The surface covered by the binder ran from a small-residue helix near the target's amino terminus across the neighbouring strands and loops. The target was a Sinosporangium protein of the polyketide cyclase / dehydrase and lipid transport family, possibly a single domain of it. All structures and effects described here came from prediction rather than measurement, and real binding may differ.

Target sequence: MDSASQGAADLLTGLGQAAVRFGNVGRAVHQAHQPFVRWEPFSRLSRSGVATGMVFVLPDGREVCFEVGVAMDGQGFRVRGEVSDEGERLVELPVSDTANVRECLVVLRAYVGEVTGPARRILDERMAALHEPD

Starting sequence of the 66-residue minibinder: MGERRVKISKDQKRRAFRLFLEIMEENPDADEHEAMRILFYRLILVVEGPSDETVVKKIREFVASQ

Predicted complex (target, then binder):
Amino acid sequence: MDSASQGAADLLTGLGQAAVRFGNVGRAVHQAHQPFVRWEPFSRLSRSGVATGMVFVLPDGREVCFEVGVAMDGQGFRVRGEVSDEGERLVELPVSDTANVRECLVVLRAYVGEVTGPARRILDERMAALHEPD
Amino acid sequence: MGERRVKISKDQKRRAFRLFLEIMEENPDADEHEAMRILFYRLILVVEGPSDETVVKKIREFVASQ
């Protein structure tokens, strides 16, 4: 068994890797829509969990966010992922319950992949709408 | 509630994990669930205070109260 400390380290690493993958989306959106979109990473913290995400600020001031998170639930860990626009959830992945950190990380990595495609599509659609002549 | 977006610097993350490991040395019987609880609370407290000693004290009190 890895020590409980190794599990915590692995979780932080997994969240860091998620942030890197989200940064790749930020750079791709920036390249496609310069200079019109700003973006920055963020975290959410609670006594029972942590999330990592990215907020994009569009020229009209709207915020499009995407994030993944892990929270303790009973003796296990719950994984979530979402994409939102001004607080409205446009994509909400099923909440997954996992028994341990190893399983949690497998789901987390999958959810990172699952939010980035829709997030990019939504950003591209919103930017296209803003560039419409009227 | 703890759903506000925050920025956590790389230094804060490294300090949070270093101090987490210090506490884990004092709690060798902690299982994975207890370790995660300690880690999450540690991350919150690193945002609040300038002093590592104060944060470690608060985490030890939190662990002892559970």

The binder's opening loop lay along target residues Glu40 to Leu45 and reached Glu63. Its first helix rested on the target's amino-terminal helix, while its second stretched from the target's Val101 past Leu11 and Met72 to Leu45. Each round altered the best design so far, the incumbent, and was judged against it.

The first round combined R37Y and L39Q in the second helix, and was expected to reduce affinity sharply. Binder Arg37 had rested on target Met72, and Leu39 on target Ala8 and Leu12. The variant could not be placed reliably, so its contacts were unknown. A polar glutamine probably suited that nonpolar patch poorly, but the two replacements could not be judged separately.

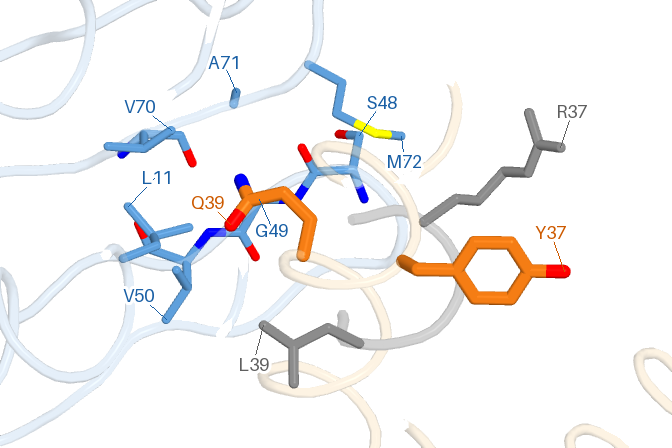
R37Y and L39Q laid onto the earlier pose near target Leu11, Val50 and Met72, with old side chains in gray, new ones in orange and target residues in blue. These views use one predicted model apiece and draw its polar contacts as dashes; the text follows the consensus of the predictions, so the two can differ.

F62L, in the third helix, was superior by the score and became the incumbent. Phe62 had only grazed target Arg47, and the smaller leucine made no lasting contact with the target. The interface offered no explanation, although an effect on the binder's own packing was possible.

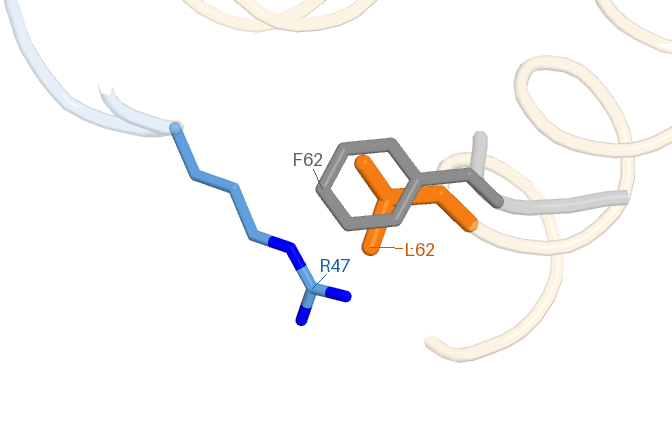
F62L, shown with target Arg47.

The next replacement, M36V, was expected to enhance affinity and was carried forward. In the second helix, Met36 had lain against target Ala8, Leu11, Phe77 and Val101. Valine kept all but Val101 and added Met72. Nearby, binder His33 gained a hydrogen bond to the backbone of target Gly76, and Glu32 exchanged target Phe77 for Gly7, while binder Phe17 lost touch with target Ala8 and Leu12. A shorter hydrophobic side chain may have let this end of the helix settle closer.

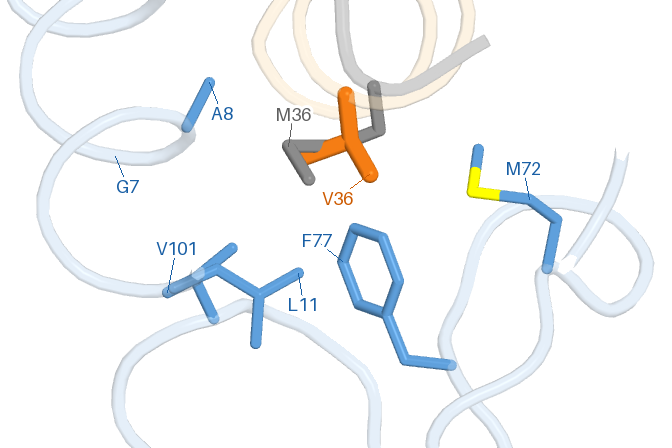
M36V among target Ala8, Leu11, Met72, Phe77 and Val101.

With F20L in the first helix, the design was inferior by the score. The ring of Phe20 had covered target Ser5 and Ala8, whereas leucine only brushed Ala8. Such small target residues leave a shallow surface, which the broader side chain probably covered better.

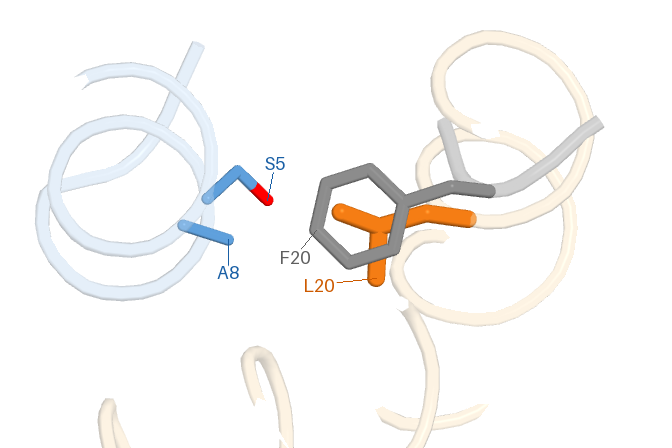
F20L beside target Ser5 and Ala8.

A large loss of affinity was expected from D31M. Asp31, in the loop leading into the second helix, had made only glancing contact with target Ala4 and Gln75, yet the variant had no dependable bound arrangement. Those contacts hardly explained the result. Aspartate often caps the start of a helix, and that role may have been lost.

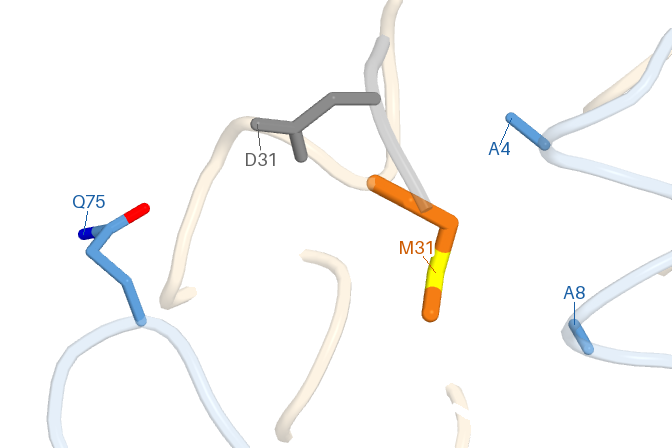
D31M laid onto the earlier pose near target Ala4, Ala8 and Gln75.

R5Y, in the opening loop, proved far inferior by the score. Arg5 had lain across target Phe42 and Val55 and formed a salt bridge with Glu63, despite the like charge of target Arg44 nearby. Tyrosine touched Phe42 and Arg44 but gave up Val55 and the salt bridge, and binder Glu3 lost its backbone hydrogen bond to Arg44. An aromatic ring apparently could not stand in for a long side chain with a positive tip.

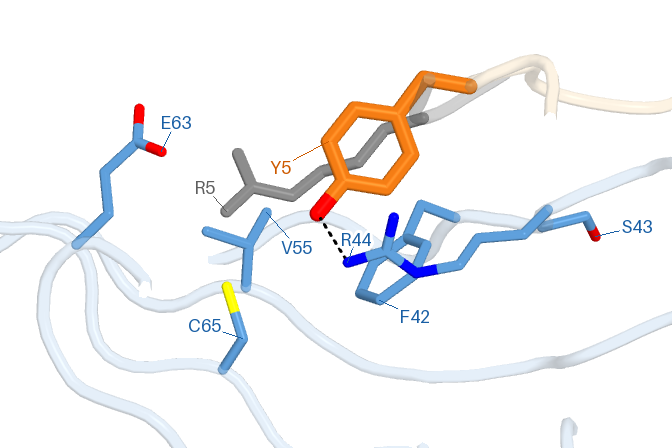
R5Y with target Phe42, Arg44, Val55 and Glu63.

Together, E32Q and V47W were expected to reduce affinity greatly. Both lay in the second helix. Gln32 preserved the glutamate's contacts with target Gly7 and Val101, including the hydrogen bond to the Val101 backbone, and Trp47 met target Leu45 as valine had. The contacts left the decline unexplained, and either the lost charge or the added bulk could have contributed.

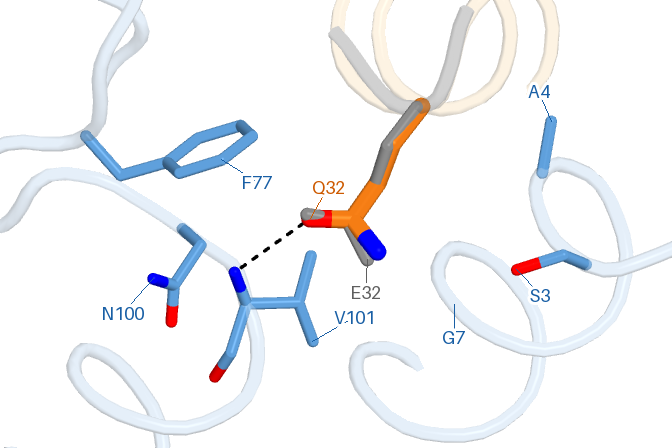
E32Q near target Gly7, Phe77, Asn100 and Val101.

The following round paired E3D with I8L in the opening loop, and was inferior by the score. Asp3 retained the backbone hydrogen bond to target Arg44. Leu8, however, scarcely reached target Ser43 and Leu45, against which isoleucine had fitted. The shifted branch point was a plausible cause, although I8L was not tested alone.

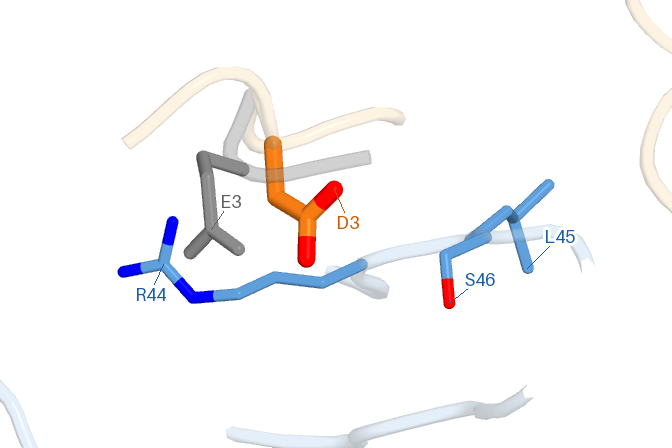
E3D alongside target Arg44, Leu45 and Ser46.

L21M with A30I left the expected affinity about the same, and the incumbent stayed. In the first helix, Met21 kept the leucine's contact with target Met1 and also reached Ser5. In the loop that followed, Ile30 skimmed target Ala4 just as alanine had. Binder His33 meanwhile stopped pressing on target Gly74. Extra reach at this edge brought no net benefit.

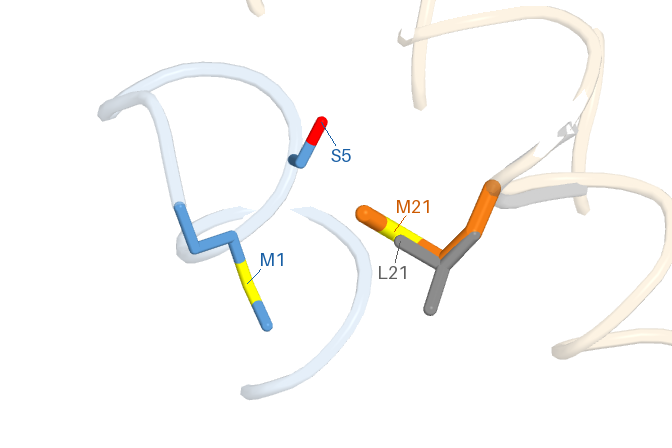
L21M next to target Met1 and Ser5.

L62F restored the original residue in the third helix and was inferior by the score. Neither side chain held a steady contact with the target, though binder His33 again lost its packing against target Gly74. The result agreed with the earlier preference for leucine and suggested an indirect effect.

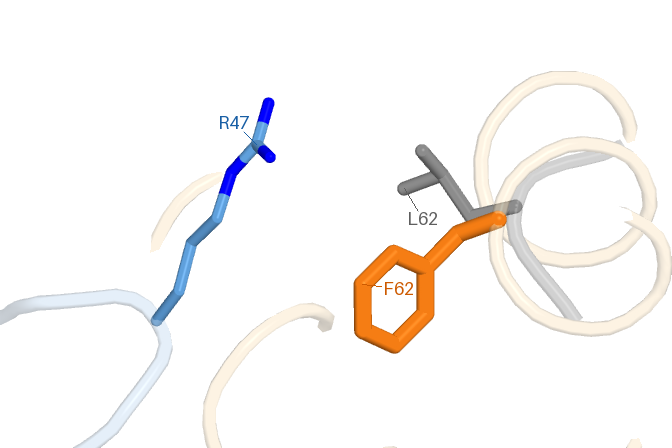
L62F, shown with target Arg47.

D31K was expected to reduce affinity severely. The light contacts of Asp31 with target Ala4 and Gln75 gave way to a complex too uncertain to interpret. Since a nonpolar and a positive replacement had now fared alike, the likelier explanation was the loss of something aspartate supplied, such as its charge or a helix cap.

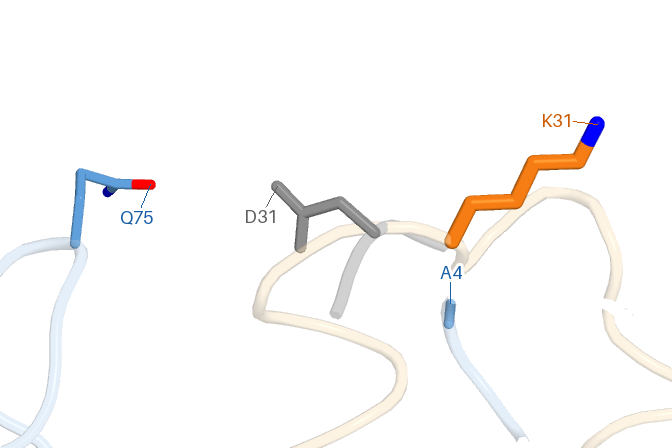
D31K laid onto the earlier pose near target Ala4 and Gln75.

The combination of V36W and I44H in the second helix was far inferior by the score. Val36 had nestled among target Ala8, Leu11, Met72 and Phe77, and Ile44 had lain along target Leu45, Ser46 and Arg47. No trustworthy placement emerged. Tryptophan may have overfilled a site where valine had outperformed methionine, but the histidine's share was unknown.

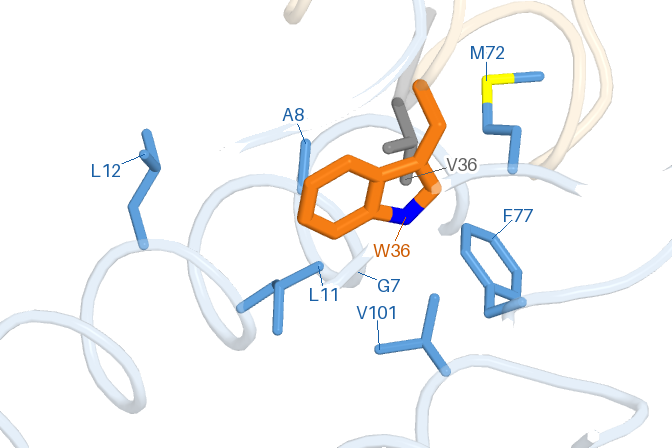
V36W with target Ala8, Leu11, Met72 and Phe77.

For L39R, the expectation was a steep reduction in affinity. Leucine had covered target Ala8 and Leu12, and with arginine the model found no convincing way to seat the binder. These target side chains offer no partner for a charge, so burying one there was probably costly. The earlier glutamine variant fitted the same reading.

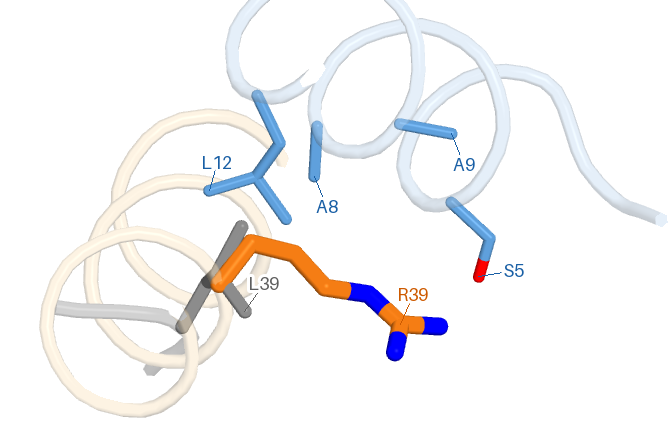
L39R facing target Ser5, Ala8, Ala9 and Leu12.

R5Q also altered a binder arginine, and was much inferior by the score. Glutamine stayed on target Phe42 and hydrogen-bonded to Arg44, but lost Val55 and the salt bridge to Glu63. The loop rearranged: binder Glu3 traded its backbone bond to Arg44 for a salt bridge with target Arg80, and binder Arg4 bonded to the backbone of target Leu45. These new bonds did not compensate. As with tyrosine, the missing Glu63 and Val55 contacts were the likely cause.

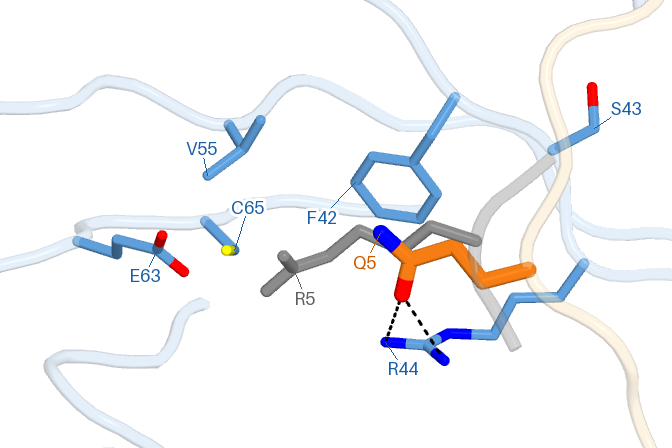
R5Q with target Phe42, Arg44, Val55 and Glu63.

Reversing a charge with E32R was expected to reduce affinity drastically. Glu32 had touched target Gly7 and Val101 and hydrogen-bonded to the Val101 backbone, whereas the variant's position on the target was unresolved. A carboxylate can accept a bond from a backbone NH, which arginine's side chain cannot. Since glutamine had kept the bond in another low-ranking variant, the negative charge itself may also have mattered.

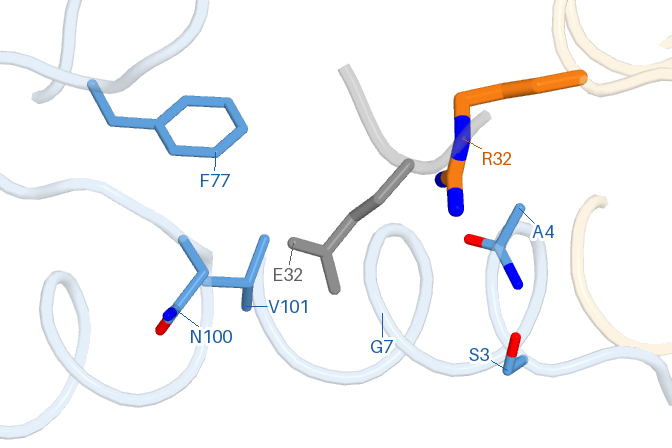
E32R laid onto the earlier pose near target Gly7, Asn100 and Val101.

V6R with L39I came out far inferior by the score. In the opening loop, Arg6 maintained the backbone pairing with target Ser43 but lost the valine's packing on Ser43 and Leu45. In the second helix, Ile39 held target Leu12 but not Ala8. Binder Glu3 picked up target Leu45, while Ile44 lost target Arg47. Both replacements thinned the nonpolar packing, and either could have been responsible.

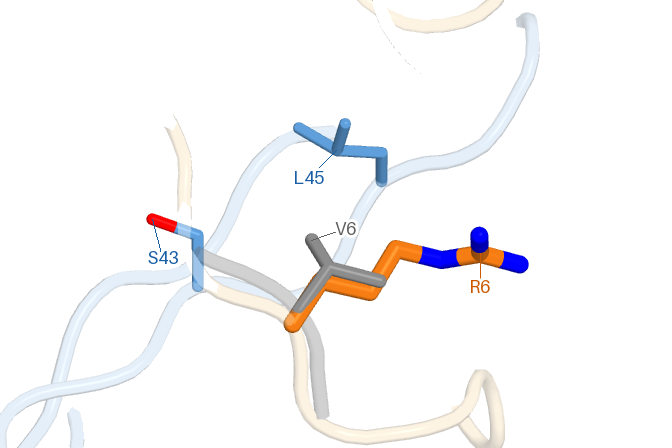
V6R beside target Ser43 and Leu45.

Y41R and I44E, made together in the second helix, were expected to enhance affinity, and both entered the incumbent. Tyr41 had leaned on target Arg47, which arginine hardly touched. Glu44 kept the isoleucine's contacts with target Leu45 and Ser46 but not Arg47. Elsewhere, binder Met24 gained target Ser5, and His33 lost its packing on target Gly74. A glutamate near Arg47 might have been electrostatically favourable, but no salt bridge appeared, so the contacts neither explained the gain nor assigned it to one replacement.

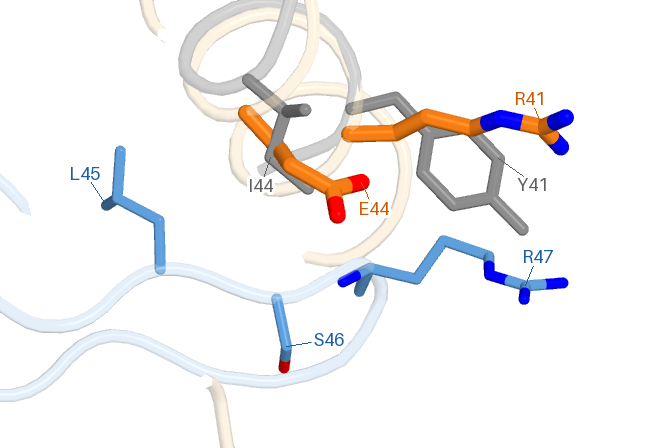
I44E and Y41R with target Leu45, Ser46 and Arg47.

H33R was about level by the score and was not adopted. Near the start of the second helix, His33 had contacted target Met72, Gln75, Gly76 and Phe77, with hydrogen bonds to the backbones of Gly74 and Gly76. Arginine kept Met72, Gln75 and the bond to Gly74. Binder Arg37 gained target Met72, perhaps offsetting the losses, while Leu21 left target Met1.

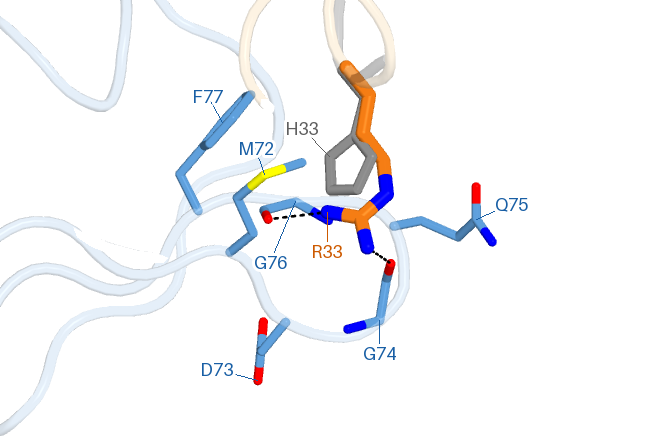
H33R against target Met72 and the stretch from Asp73 to Phe77.

The best design therefore carried M36V, Y41R, I44E and F62L. It was far superior to the start by the score, and its interface was predicted with confidence.

Final sequence: MGERRVKISKDQKRRAFRLFLEIMEENPDADEHEAVRILFRRLELVVEGPSDETVVKKIRELVASQ

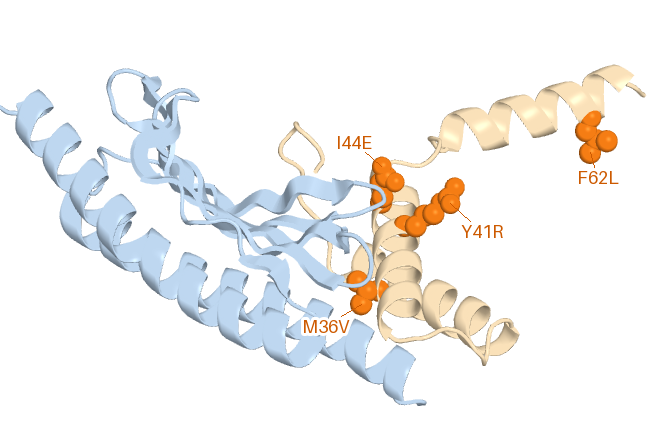
The whole final complex, with the target in pale blue, the binder in pale orange and the side chains that differ from the start as orange spheres.

Against this target, the predictions favoured a hydrophobic centre of well-fitted side chains. On the binder, that meant a compact valine at 36 among target Ala8, Leu11, Met72 and Phe77, leucine at 39 over Ala8 and Leu12, and a broad ring at 20 over Ser5 and Ala8. Binder Phe40, which spanned target Leu11, Val50 and Met72, was never varied. Along the target's strand, paired replacements pointed more tentatively to branched residues at binder positions 6 and 8 against Ser43 and Leu45.

Around that centre, the predictions favoured binder Arg5 reaching target Glu63, Glu32 bonding to the backbone of target Val101, and Asp31 just before the second helix. Histidine and arginine served about equally at 33. Arg41 and Glu44 were favoured as a pair, and Leu62 without any steady target contact. The changes to avoid, by these predictions, were removing the charge at 5, replacing Asp31, putting a positive charge at 32 or 39, shrinking Phe20 and, less certainly, crowding position 36.